The target is a DUF2378 family protein from Polyangium.

Target sequence: MQAVEPGRVVSKVRSLDELVGAHPESLRRIYAAGSALDPSSIGEGRGRVLALVAAPGAFLAVRSLVRLLATDLLPWEGKAIESEIGWNLLKGGRRVAPFRVERAESSLDGGPTLVFRYDDPAQGHAWPVRALRDELRSITPGLGIGPVIFDQGGAPRVIAWWGLSFSR

Starting binder sequence: DKEFLAFVLAILAVALLSRSSSSSSSSSKKTVKDVIEAAINGDADGFRKVIRAASGGSVDEEVLEALLEALRR

Predicted starting complex, target first:
Amino acid sequence: MQAVEPGRVVSKVRSLDELVGAHPESLRRIYAAGSALDPSSIGEGRGRVLALVAAPGAFLAVRSLVRLLATDLLPWEGKAIESEIGWNLLKGGRRVAPFRVERAESSLDGGPTLVFRYDDPAQGHAWPVRALRDELRSITPGLGIGPVIFDQGGAPRVIAWWGLSFSR
Amino acid sequence: DKEFLAFVLAILAVALLSRSSSSSSSSSKKTVKDVIEAAINGDADGFRKVIRAASGGSVDEEVLEALLEALRR
């Protein structure tokens, strides 16, 4: 079947800007078709919030806001990945909020993915940061997307979709 | 780091709105923008007011108070 599929659409994606404001279900399908990443291949990347997950009736309003936020209103600029540890990048290149990097099974579909965990006791994050989990898959060379997941009491929820653009 | 925490709290506040009744109108868009701005600016009173107004008072109060406590730090 050569109908439009997430994988075919993904092969034409040239930047995360094309995905900003996409419906969460479309991002989920693109993510599902993505490939596992080697954490050592990422380095520093520029990040984007692609979608915020809200009530169904609020989707269009939140989508417009996500597109506005993609323009430089957010202090978060991306991530730096150094094999087993990573950092969030803020304006000015400040490295904050370190996380553990591991290969694991996606909480969404059980397939292989790259996971960023904020619950390592040695890093000492307080709630709510400690309850965050990011997942990331490659959708084209140098571009990855995945969910931001908040785990409250063992009930994980996707709260946002994000992406990373990185050089090889 | 307070800036990263504010960013996280803004995202989580949107998730709280998805647990309560909310409008699909332009007031929902203004509300989400106001929540994000309050969190980024460390405006705990503004954050509380916007969340309660948007949720109609149906937000989990323990979660809201925990978020406010995190923001005040």

All structures and binding effects described here are computed estimates that only experiments could confirm.

The first trial substitutes R to W at position 73, the binder's last residue, which has no steady contact with the target. Predicted affinity goes down. The variant cannot be placed reliably on the target, so there are no contacts to explain why. The starting design remains the running best.

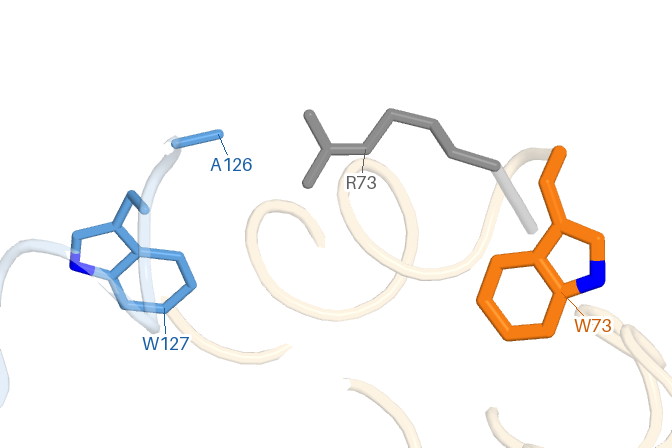
R to W at position 73 beside target A126 and W127, with the old side chain gray, the new one orange and the target's residues blue. Throughout, dashed lines are the polar contacts of just the one model drawn; the text goes by what most predictions agree on, which may be fewer bonds.

Trial 2 substitutes L to W at position 67, in the binder's fifth helix, where leucine rests against target W127. The mutant's predicted binding is diminished, and it is dropped. Its placement is again uncertain; a second large ring may be hard to fit beside W127.

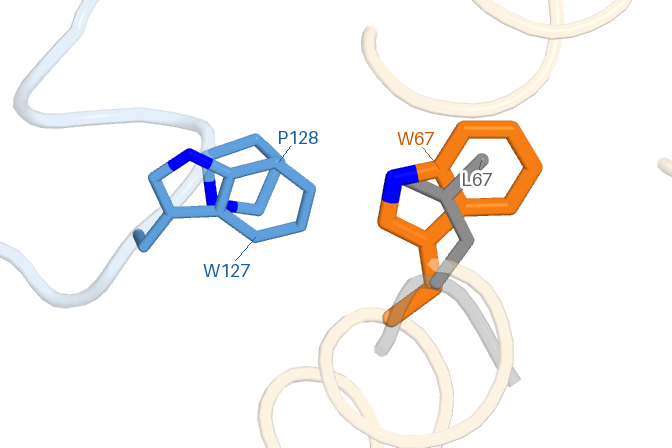
L to W at position 67, with target W127 and P128.

Trial 3 substitutes S to L at position 18, in the first helix, where serine lies against target A54 and A55. Against the running best, this is predicted to make a better binder, and L18 is carried forward. The leucine only grazes A55, but elsewhere binder A70 now meets target W127 and binder R73 hydrogen bonds to that residue's backbone. Leucine favors a helix more than serine does and may help seat the whole binder, though its own contacts do not explain the gain.

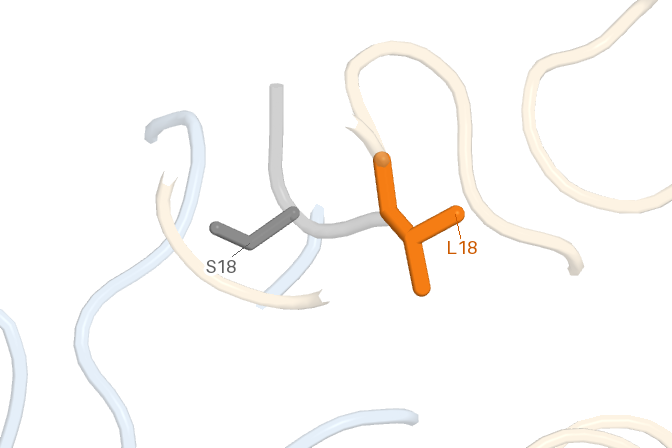
S to L at position 18, with the old binder laid onto the new pose and no target residue near enough to draw.

Trial 4 combines E to A at position 3, S to D at position 22 and K to E at position 33. Binder E3 touches target P75 and forms a salt bridge with R94, S22 has no steady partner, and K33 brushes target L68. In this model, the set appears to leave the binder worse at binding the target, and it is discarded. A3 keeps P75 but loses the salt bridge, D22 finds no partner, E33 leans on L68, and binder A70 leaves W127. The lost charge pair is a plausible cause, but it is not tested alone.

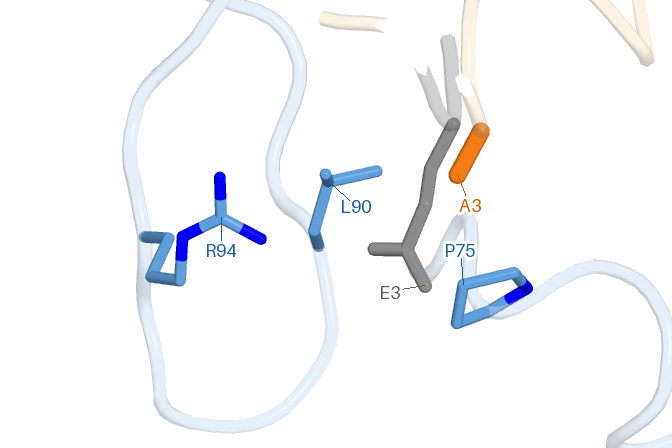
E to A at position 3, with target P75, L90 and R94.

Trial 5 substitutes R to N at position 73, where arginine now hydrogen bonds to the backbone of target W127. The computed call is no real difference, so R73 stays. Asparagine makes no steady contact, which suggests that this bond at the end of the chain is worth little.

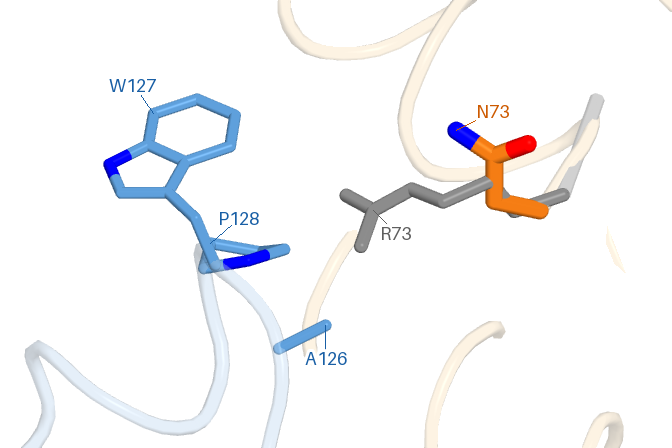
R to N at position 73, with target A126, W127 and P128.

Trial 6 pairs F to K at position 4 with R to M at position 19. Binder F4 nestles among target N88, V96, A97 and V129, while R19 just reaches A55. Predicted affinity falls sharply, and neither substitution is kept. No dependable complex emerges. Placing a charge in a largely nonpolar pocket is probably costly, although M19 may share the blame.

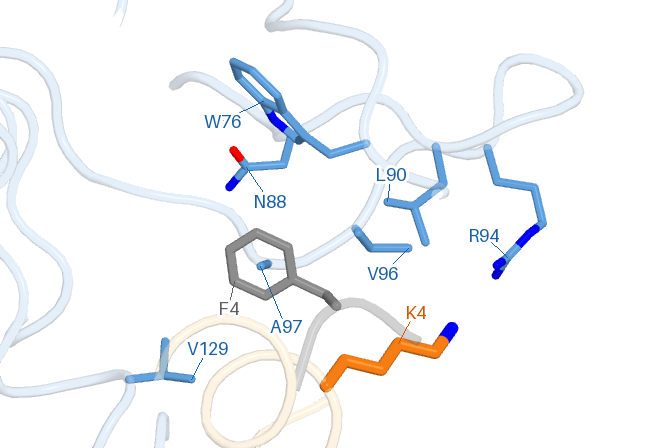
F to K at position 4, with the variant laid onto the earlier design's pose among target W76, N88, L90, R94, V96, A97 and V129.

Trial 7 makes the substitutions F to L at position 4, V to T at position 14 and S to T at position 25. Binder F4 fills the same pocket, V14 contacts target L52 and L65, and S25 skims target S64. The mutant's predicted binding is greatly diminished, and the running best stands. The binding position is once more uncertain. Leucine may not fill the space of a ring, and threonine brings a hydroxyl to a greasy surface; either could contribute.

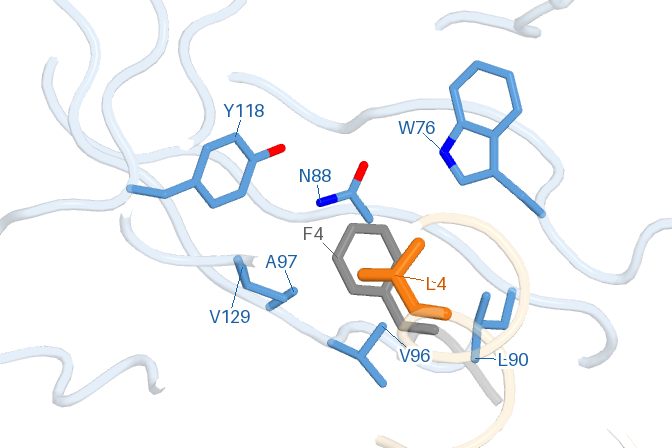
F to L at position 4, with target W76, N88, L90, V96, A97, Y118 and V129.

Trial 8 substitutes L to F at position 18, where leucine lightly touches target A55. Against the running best, this is predicted to make a poorer binder, so leucine stays. The ring only brushes A54 and A55, and binder L16 loses its contact with target R157. The stiffer, bulkier side chain may shift the helix without gaining useful packing.

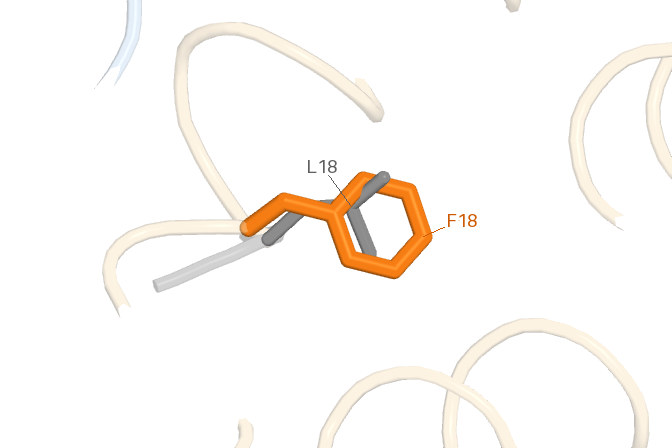
L to F at position 18, with no target residue near enough to draw.

Trial 9 pairs E to W at position 3 with L to V at position 67. Binder E3 engages target P75 and R94, and L67 sits against target W127. In this model, the pair appears to leave the binder far worse at binding, and it is dropped. The complex is too uncertain to read. Tryptophan cannot form the salt bridge, and valine is shorter and less suited to a helix than leucine, so both ends of the binder may suffer.

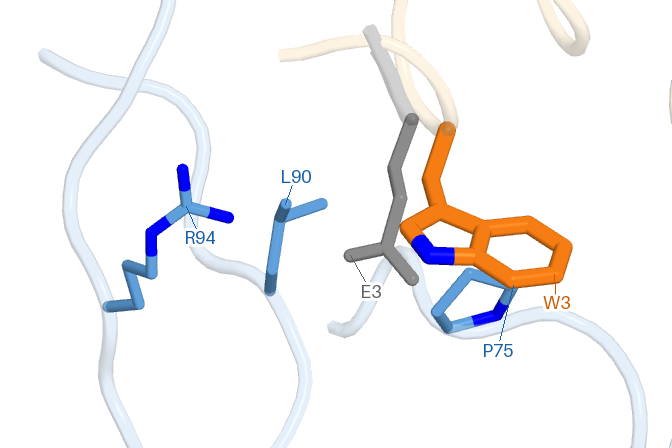
E to W at position 3, with target P75, L90 and R94.

Trial 10 substitutes V to T at position 32, in the third helix, where valine meets target L65. The computed call is worse, and V32 is retained. Threonine has nearly the same shape and still meets L65, so the likely cost is chemical: its hydroxyl faces a leucine side chain that offers no hydrogen bond.

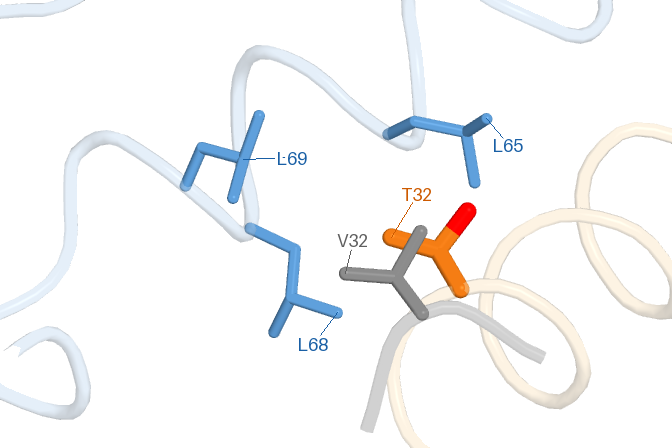
V to T at position 32, with target L65, L68 and L69.

Trial 11 combines L to P at position 18, L to Y at position 67 and R to Q at position 73. Binder L18 grazes target A55, L67 rests on target W127, and R73 bonds to the backbone of W127. Predicted affinity drops steeply, and the set is rejected. P18 still grazes A55, Y67 makes only glancing contact with W127, and Q73 has no steady partner. Binder L16 also loses target F150 and R157, and binder K29 loses target L68. Proline may distort the first helix and tyrosine may fit poorly, while trial 5 suggests the lost hydrogen bond matters less.

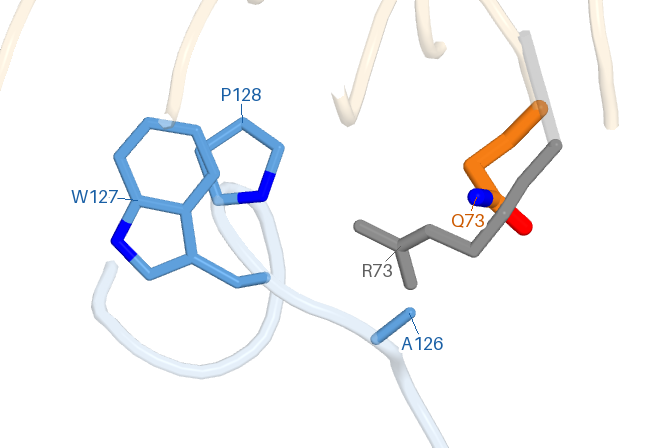
R to Q at position 73, with target A126, W127 and P128.

Trial 12 substitutes L to R at position 18, where leucine has only its light contact with target A55. The mutant's predicted binding is diminished, so L18 remains. Arginine brushes A55 too, but binder L16 parts from target F150 and R157, and binder K29 from target L68. Since arginine also suits a helix, leucine's advantage probably involves its moderate size and nonpolar character as well.

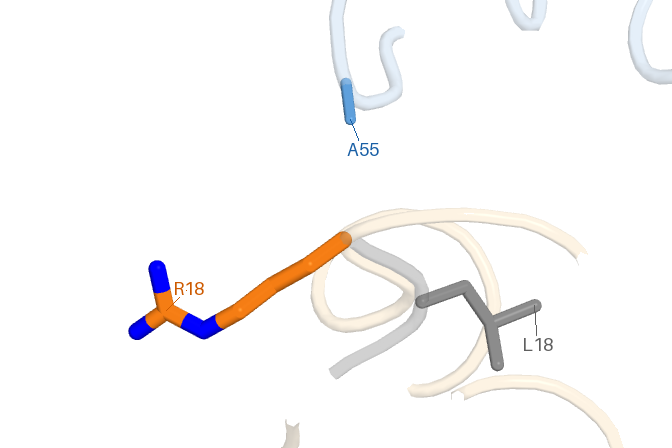
L to R at position 18 near target A55, with the old binder laid onto the new pose.

Trial 13 brings together F to Y at position 7, V to I at position 14 and K to E at position 29. Binder F7 contacts target V49, L74 and W76, V14 contacts L52 and L65, and K29 lies along L68. Against the running best, the set is predicted to make a poorer binder, and it is not kept. Y7 loses V49, I14 retains only a faint touch on L52, and E29 merely skims L65 and L68. Packing loosens at each site, so no single substitution can be blamed.

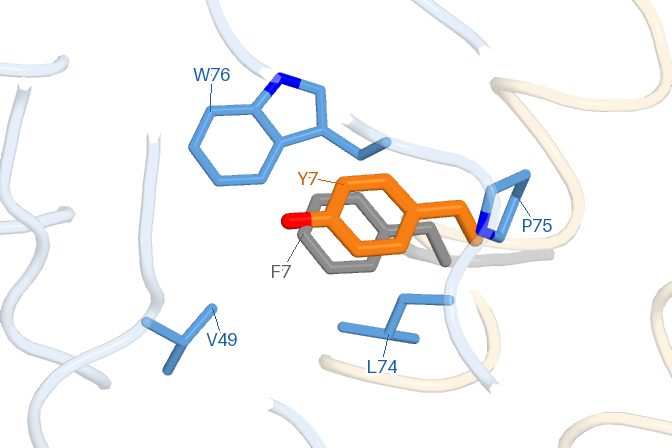
F to Y at position 7, with target V49, L74, P75 and W76.

Trial 14 substitutes V to L at position 63, in the fifth helix, where valine just reaches target Q152. In this model, it appears to leave the binder no better or worse at binding, and the running best is unchanged. The longer leucine reaches target W127, but binder I36 loses target L74, so gain and loss may cancel.

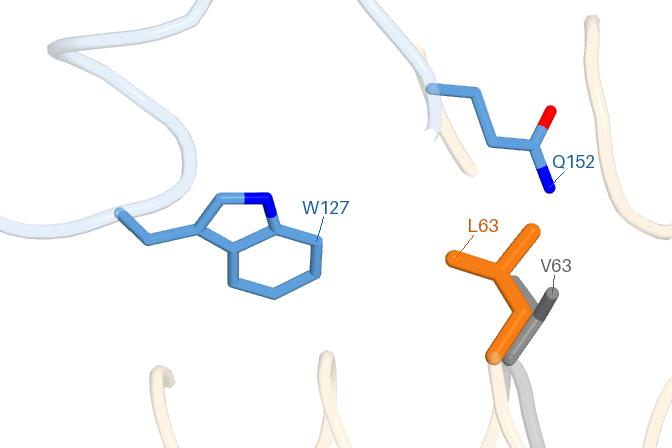
V to L at position 63, with target W127 and Q152.

Trial 15 combines V to L at position 63, A to R at position 66 and L to M at position 67. Binder V63 grazes target Q152, while A66 and L67 both contact target W127. The computed call is better, and this becomes the running best. Each new side chain lies against W127, although R66 also comes near the like charge of target R130. Long, flexible chains may wrap the ring more fully. Because L63 alone makes no difference, the gain seems to need R66, M67 or both, possibly acting with L63.

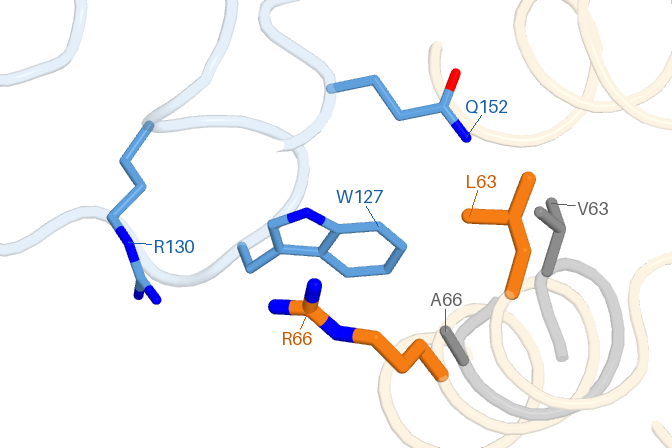
A to R at position 66 and V to L at position 63, with target W127, R130 and Q152.

Trial 16 pairs L to I at position 9 with A to V at position 15. Binder L9 contacts target P128, and A15 contacts target I159. Predicted affinity goes up, and both are carried forward. I9 keeps P128, while V15 spans A54 and I159. Binder E3, V8 and L18 gain target L90, P128 and L52 respectively; binder L12 loses I159, L16 loses F150, and R73 gives up its hydrogen bond. Valine may fill a gap against the target's strands, but the credit belongs to the pair.

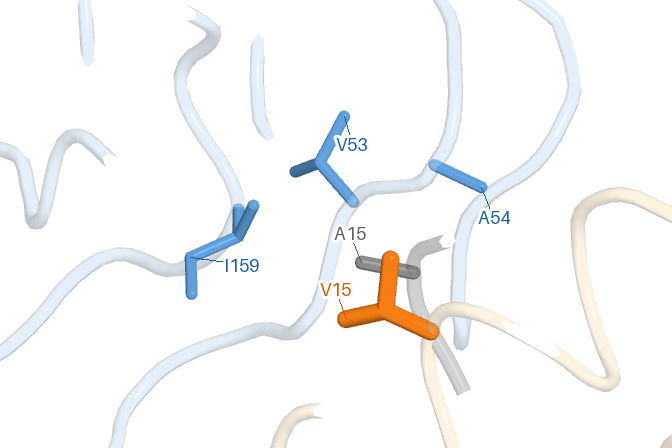
A to V at position 15, with target V53, A54 and I159.

Trial 17 combines L to R at position 5, L to I at position 12 and E to D at position 69. Binder L5 touches target P128, L12 touches P128 and F150, and E69 has no steady partner. The mutant's predicted binding is essentially preserved, and the running best stays. R5 contacts P128 and V129, I12 keeps the same partners, and D69 remains free. Binder V15 gains target L52, but L18 loses F59 and L60, and I36 loses L69, so the shifts may offset one another.

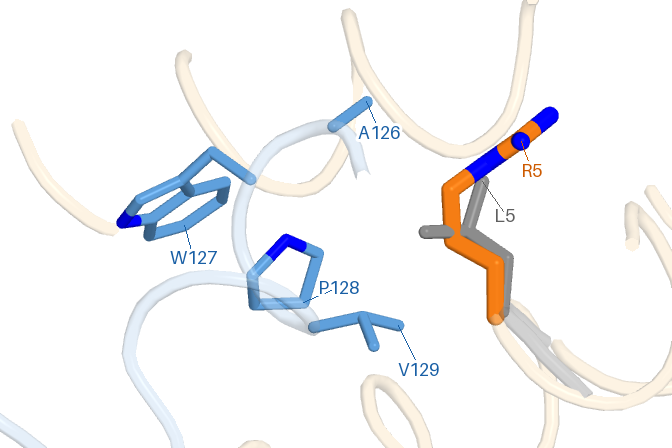
L to R at position 5, with target A126, W127, P128 and V129.

The overall best is the design from trial 16, which carries I9, V15, L18, L63, R66 and M67. It is predicted to bind far better than the start, with a confidently modelled interface.

Final binder sequence: DKEFLAFVIAILAVVLLLRSSSSSSSSSKKTVKDVIEAAINGDADGFRKVIRAASGGSVDEELLERMLEALRR

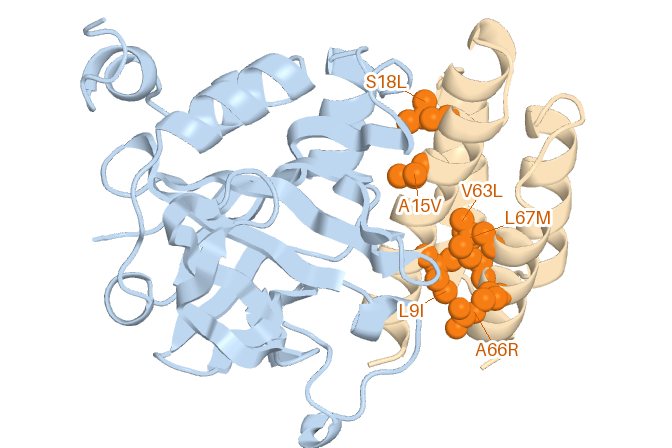
The whole final complex, with the target pale blue, the binder pale orange and the side chains that differ from the start as orange spheres.

For this target, the predictions favor a first helix with a closely fitted nonpolar face. Binder F4 sits among target W76, N88, V96, A97 and V129, and F7 lies against L74, P75 and W76. Aliphatic side chains at binder positions 8, 9, 11, 12, 14 and 15 cover target P128, L132, F150, L52, A54 and I159. Position 18, which ends up against target L52, F59 and L60, does best with leucine among the residues tried. At the helix's start, acidic D1 and E3 pair with target R94.

They also favor nonpolar surface on the third helix, with valine over threonine at position 32, and binder I36 and I40 facing target L69, L73 and P75. On the fifth helix, the preferred arrangement surrounds target W127 with binder L63, R66, M67 and A70. The hydrogen bond from binder R73 appears dispensable.

The predictions disfavor added polarity at nonpolar contacts, aromatic rings at positions 18 and 67, and tryptophan at position 73. Replacing F4 or E3, or putting proline in the first helix, also looks risky, though those changes are seen only alongside other substitutions.